# Tuning a minibinder against a TARBP2 RNA-binding domain

The binder covered a protruding loop, the strand surface beside it and the lysine-rich start of a helix. The target was a double-stranded RNA-binding (DRBM) domain of rat TARBP2, a subunit of the RISC-loading complex. Every structure and outcome here was computed, and none was measured.

Target sequence: TPISLLQEYGTRIGKTPVYDLLKAEGQAHQPNFTFRVTVGDTSCTGQGPSKKAAKHKAAEVALKHLKG

Starting binder, 93 residues: SSAAKKAAYNARLDKLGKKIDIAEHVFEAYAKEISIKDLKKRIKGVKSHLKILKRLLKKVKKFPLLRAEYIETIADGEKTLKIGQALLAKKQQ

In silico complex, binder last:
Amino acid sequence: TPISLLQEYGTRIGKTPVYDLLKAEGQAHQPNFTFRVTVGDTSCTGQGPSKKAAKHKAAEVALKHLKG
Amino acid sequence: SSAAKKAAYNARLDKLGKKIDIAEHVFEAYAKEISIKDLKKRIKGVKSHLKILKRLLKKVKKFPLLRAEYIETIADGEKTLKIGQALLAKKQQ
């Protein structure tokens, strides 16, 4: 998964990925979470209907950025 | 297969985690609007989700990364439960 791959990358460079919840919004039963992931100097965001989905998206974006 | 079992346990984690996350959102963002009756119902739901997660945690020992996600989700759920219970206590004053 993107979260696992980003963790592996972070371990190799000695910088553990850090996830921060930036906001939670939306209707009572339809939240939209925004997470930021930071690995070294790279910082990316992602959104989703659960904290895990938002983290997954943030990690996916970060991996695409790091791949090039 | 092992891959199929891992995928099934991950799907269960995702579903239960999302339900806990929705409850937390309601407790924090809709604290004033939620009735005591509905609040009690959501607290009971979070307790039920945690019970299932703790049972499943025992079954994912061979998938260490997935097991770590279960542990994290359970910890998050315990915090969610405390938030809901504190809100209930405040409304009953």

Initially, binder His25, Val26 and Tyr30 lay against the target's Gly26 to Pro31 loop, and binder Lys18 rested on target Pro49 and Ser50. Binder acids paired with target lysines: Glu24 with Lys51, Asp14 and Glu69 with Lys52, and Glu72 with Lys55.

## Trial 1: K18W/H25W/E69W

K18W/H25W/E69W came out far behind the starting design in the prediction. The changes replaced side chains that had packed on target Pro49, hydrogen-bonded to the loop backbone and paired with target Lys52. Added bulk and lost charge pairing were plausible causes, but the binder could not be placed reliably, and no single tryptophan could be blamed.

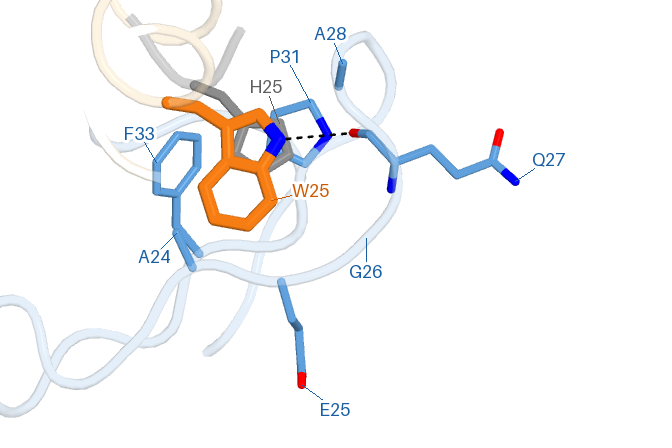
H25W beside target Glu25, Gly26, Ala28 and Pro31, with the old side chain gray, the new one orange and target residues blue. Only one of the repeated predictions is pictured each time, with dashes for its possible hydrogen bonds; the text follows the consensus of the predictions, so the two can differ.

## Trial 2: E24A/Y30R

E24A/Y30R was a far poorer predicted binder, with no dependable binding arrangement. Alanine could not keep the salt bridge to target Lys51. Arginine replaced a ring that had covered target Gln27 and Ala28 and hydrogen-bonded to the loop backbone. Either loss could have mattered.

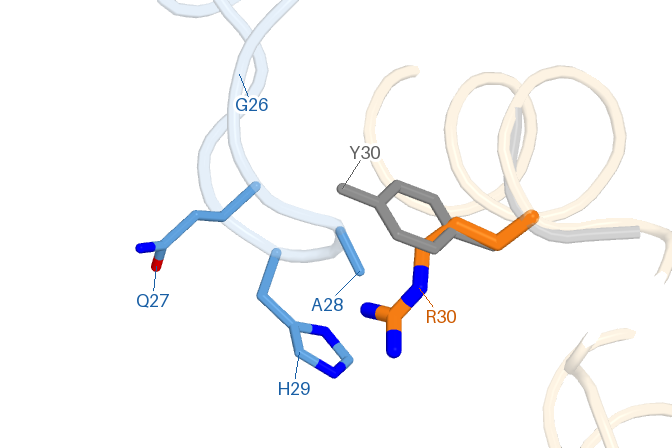
Y30R, overlaid on the earlier pose, near target Gly26, Gln27, Ala28 and His29.

## Trial 3: D21A/I22S/R42K

The prediction put D21A/I22S/R42K far behind and left its docking uncertain. Binder Asp21 had touched target Phe33 and hydrogen-bonded to the Lys51 backbone, a natural role for a carboxylate at a helix's start. Binder Ile22 had packed on target Pro31, and binder Arg42 had hydrogen-bonded to target His29. Their contributions could not be separated.

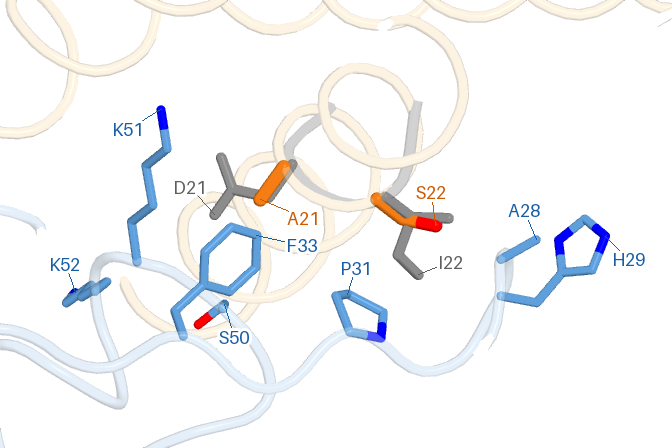
D21A/I22S, overlaid on the earlier pose, near target Pro31, Phe33 and Lys51.

## Trial 4: H25Y

H25Y was a better predicted binder and became the best design so far. Like histidine, tyrosine touched target Glu25, Ala28 and Pro31 and hydrogen-bonded to the Gly26 backbone. It gave up the bond to the Gln27 backbone but added packing on Ala24 and Gly26. Broader coverage by the larger ring probably outweighed the lost bond.

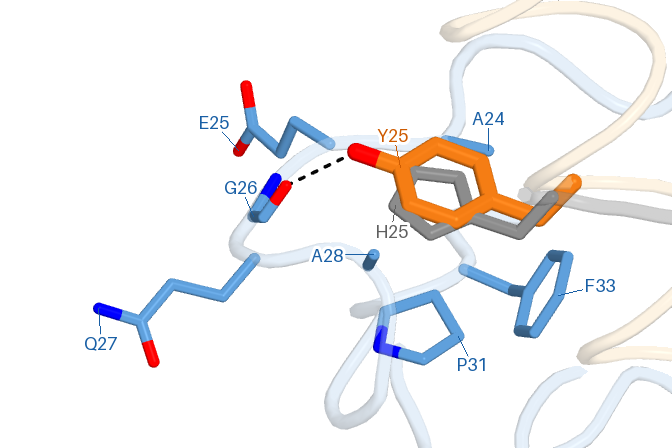
H25Y among target Ala24, Glu25, Gly26, Ala28 and Pro31.

## Trial 5: I22N/Y25F

I22N/Y25F came out about level with the best design so far in the prediction and was not kept. Asparagine still met target Pro31. Phenylalanine retained most of the ring's packing but lost target Ala28 and the Gly26 hydrogen bond. The ring may have mattered more than its hydroxyl, although the two changes could have offset each other.

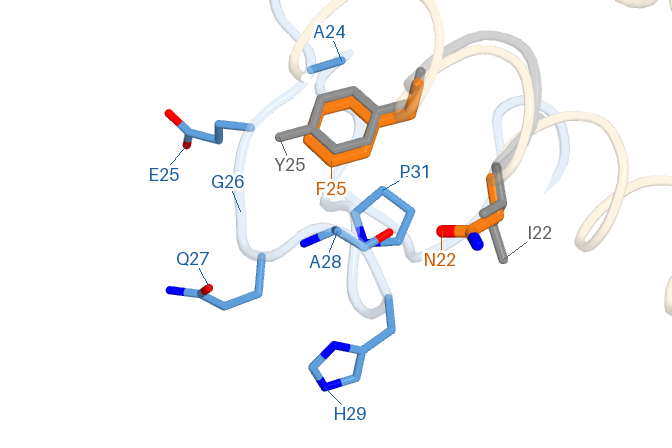
I22N/Y25F near target Ala24, Gly26, Ala28 and Pro31.

## Trial 6: I22T/L65F

With I22T/L65F, the design moved ahead in the prediction, and both changes were carried forward. Threonine, branched like isoleucine but smaller and more polar, stayed against target Pro31. Phenylalanine reached target Ile3 and Ser4, whereas leucine had made no steady contact. Binder Lys18 also picked up packing on target Pro49, as seen in the starting design. The wider footprint may have helped, but neither change was tested alone.

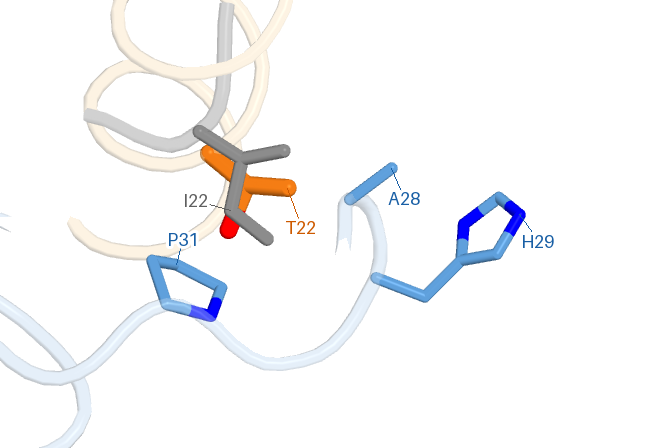
I22T beside target Ala28, His29 and Pro31.

## Trial 7: K6E/Y70F

K6E/Y70F left predicted binding about the same and was dropped. Neither position held a contact with the target before or after, which probably explained why even a charge reversal passed unnoticed.

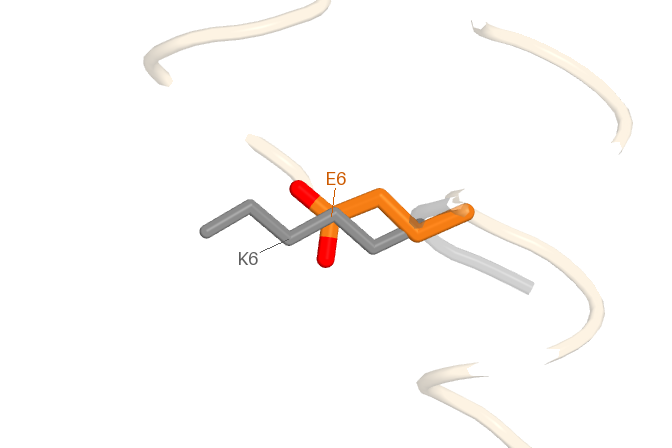
K6E, with no target residue near enough to draw.

## Trial 8: H49D

H49D was neither a better nor a poorer predicted binder and was not retained. In the binder's second helix, neither the histidine nor the acid that replaced it engaged the target steadily.

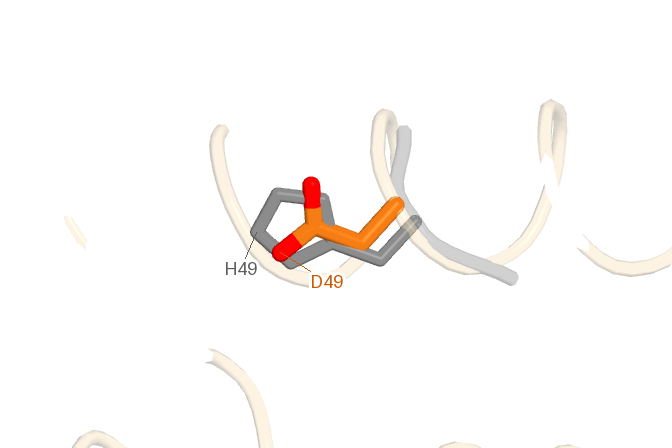
H49D, with no target residue within drawing range.

## Trial 9: V26A/R42L/K58P

V26A/R42L/K58P came out ahead in the prediction, and all three joined the best design so far. Alanine only grazed target Ala28, where valine had packed, and leucine gave up arginine's hydrogen bond to target His29. Position 58 stayed off the interface, though proline can disrupt a helix.

Meanwhile, binder Thr22 gained packing on target His29, and binder Tyr25 on target Ala28. Shorter side chains may have let the loop settle against these residues, but the responsible change was not isolated.

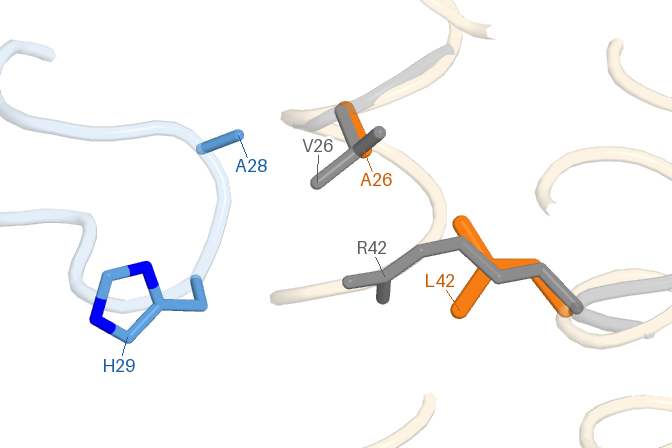
V26A/R42L near target Ala28 and His29.

## Trial 10: D14Y

D14Y made a poorer predicted binder. Aspartate had packed against target Lys52 and formed a salt bridge with it, while tyrosine merely brushed target Ala53. Binder Asn10 also lost its hydrogen bond to Lys52. New packing by binder Leu13 on that lysine and binder Asp21 on target Ser50 apparently could not replace the polar partners.

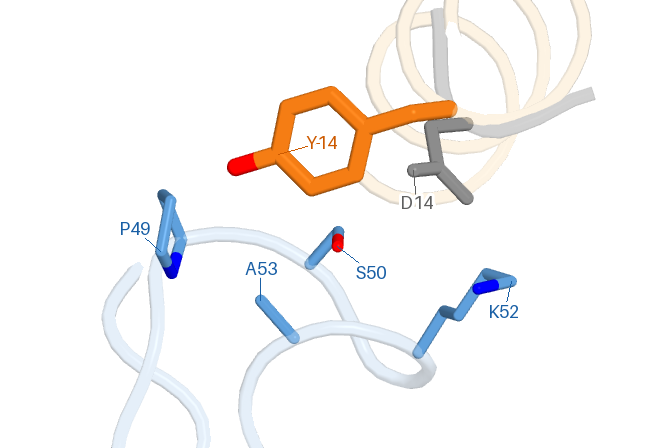
D14Y near target Pro49, Ser50, Lys52 and Ala53.

## Trial 11: D14Y/D21I/F65Y

D14Y/D21I/F65Y fell far behind in the prediction, yielding no trustworthy complex. Besides repeating the unfavorable D14Y, it removed the carboxylate that bonded to the target's Lys51 backbone and added a hydroxyl to the ring beside target Ser4. The deeper drop suggested a further cost from one or both extra changes.

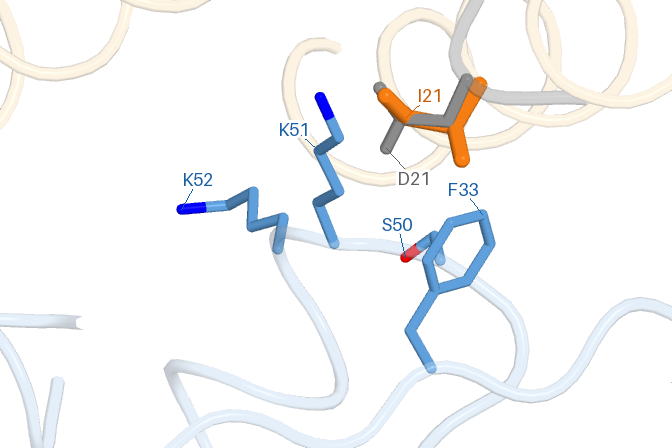
D21I beside target Phe33, Ser50, Lys51 and Lys52.

## Trial 12: L13W

L13W alone gave a far poorer predicted binder. Leucine had scarcely reached target Lys52, whereas tryptophan packed against it. However, binder Asp14 and Glu69 lost their salt bridges to that lysine, and Asp14 lost its packing too. The bulky indole seemed to separate the lysine from its acidic partners.

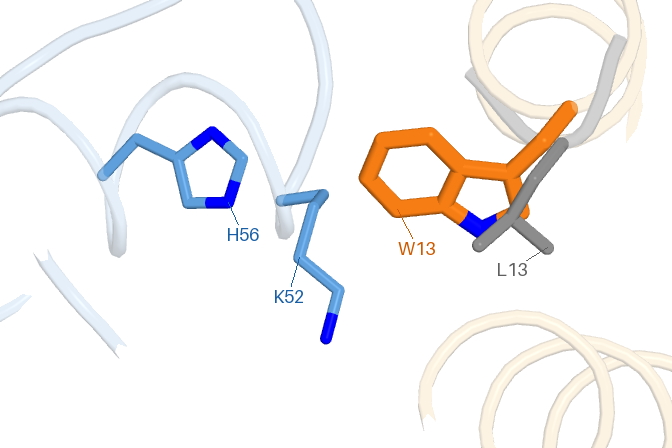
L13W next to target Lys52 and His56.

## Trial 13: D14K/D21N/E24D

The prediction placed D14K/D21N/E24D far behind, without a reliable orientation on the target. The changes put a positive charge where an acid had met target Lys52, neutralized the acid at the Lys51 backbone and shortened the one paired with Lys51's side chain. Together they probably spoiled the match to this basic patch.

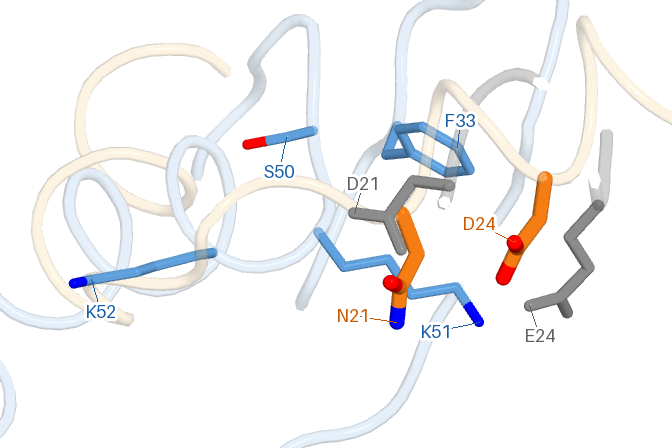
D21N/E24D, overlaid on the earlier pose, near target Phe33, Lys51 and Lys52.

## Trial 14: T22N

T22N came out far behind in the prediction. Asparagine kept threonine's contact with target Pro31 but not with His29, and binder Lys18 slipped off target Pro49. Yet asparagine had been tolerated in trial 5, alongside Y25F. Context may explain this: with binder Arg42 gone, holding His29 perhaps depended on threonine's branched shape.

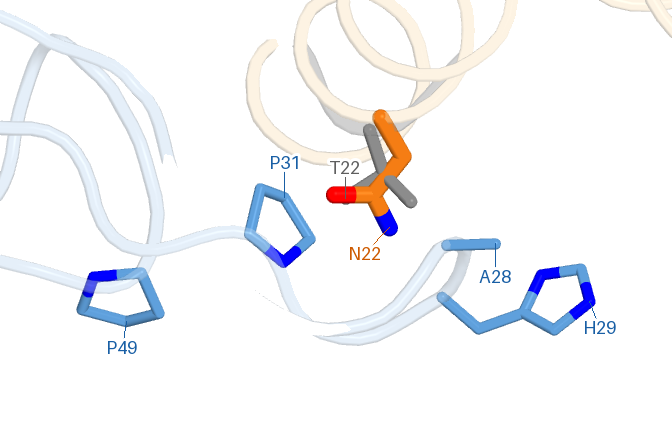
T22N among target Ala28, His29, Pro31 and Pro49.

## Trial 15: E24Y

E24Y was a poorer predicted binder. Tyrosine traded the salt bridge to target Lys51 for packing on target Leu21, Phe33 and Lys51. Binder Asp76 took up a salt bridge to that lysine, and binder Tyr30 gained a hydrogen bond to the target's Ala28 backbone. Even so, an acid at position 24 appeared to be worth more.

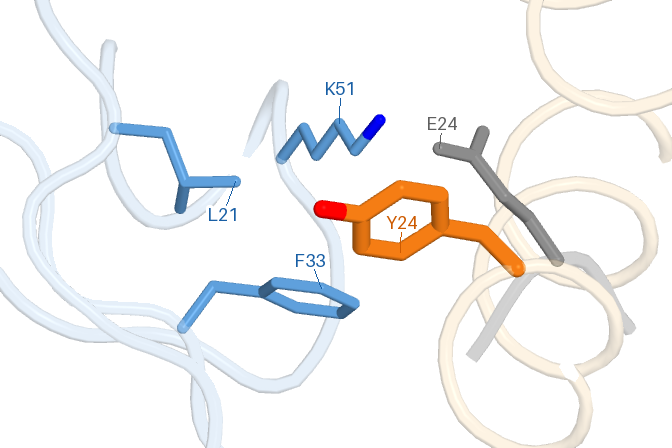
E24Y beside target Leu21, Phe33 and Lys51.

## Trial 16: D14T/E24M

D14T/E24M trailed the best design so far in the prediction. Salt bridges gave way to glancing contacts, threonine with target Lys52 and methionine with target Phe33 and Lys51. As with the single tyrosine changes at these positions, lost charge pairing was the likely cause.

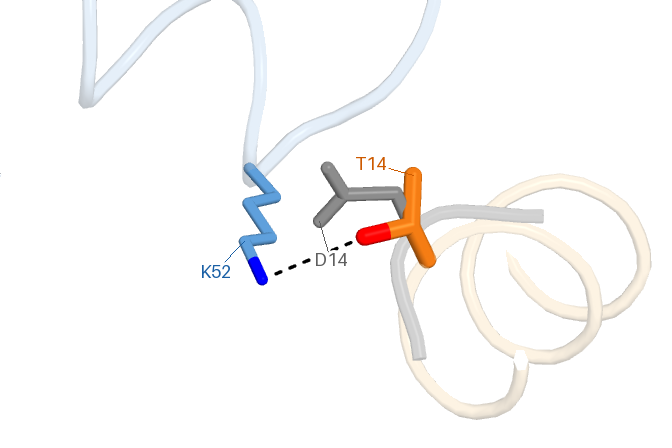
D14T next to target Lys52.

## Trial 17: R67H/T73V

R67H/T73V roughly tied with the best design so far in the prediction and was not adopted. Both positions lay in the binder's third helix and lacked steady target contacts with either side chain.

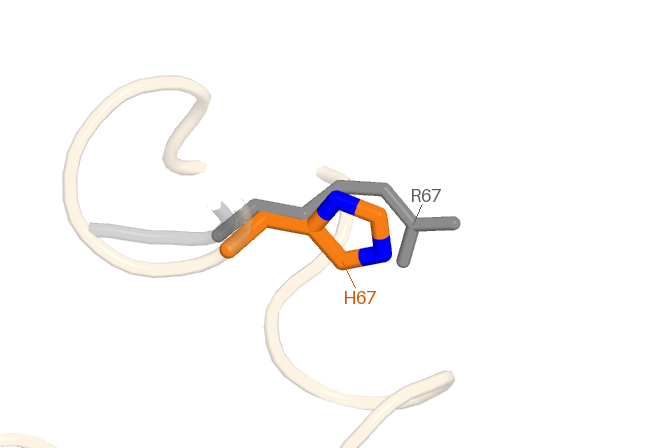
R67H, with no target residue close enough to show.

## The resulting design and what the target favored

The best design overall carried I22T/H25Y/V26A/R42L/K58P/L65F. It was a far better predicted binder than the start, with a confidently modelled interface.

Final sequence: SSAAKKAAYNARLDKLGKKIDTAEYAFEAYAKEISIKDLKKLIKGVKSHLKILKRLLPKVKKFPFLRAEYIETIADGEKTLKIGQALLAKKQQ

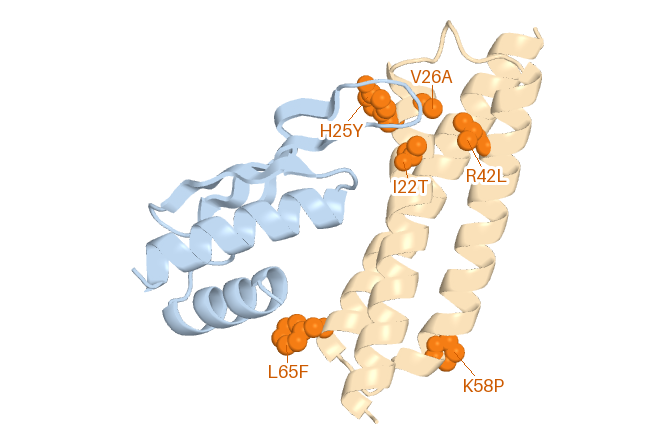
The final complex, with the target pale blue, the binder pale orange and side chains that differ from the start as orange spheres.

The predictions favored acids facing the target's lysines: binder Asp14 and Glu69 at Lys52, supported by binder Asn10, and binder Glu24 and Asp21 at Lys51. Evidence was clearest for positions 14 and 24, since 21 and 69 changed only in combinations. Binder Glu72 paired with target Lys55 but was never varied.

At the target's loop, they favored an aromatic ring at binder position 25, with tyrosine ahead of histidine, and a compact threonine at 22 in the final context. Binder Tyr30, Lys18 and Phe65 completed the interface, though none was tested alone.

The changes to avoid, by these predictions, were trading interface acids for neutral side chains, crowding target Lys52 with bulk at binder position 13, and giving up Thr22's packing on the loop. Trials confined to positions outside the interface made little predicted difference.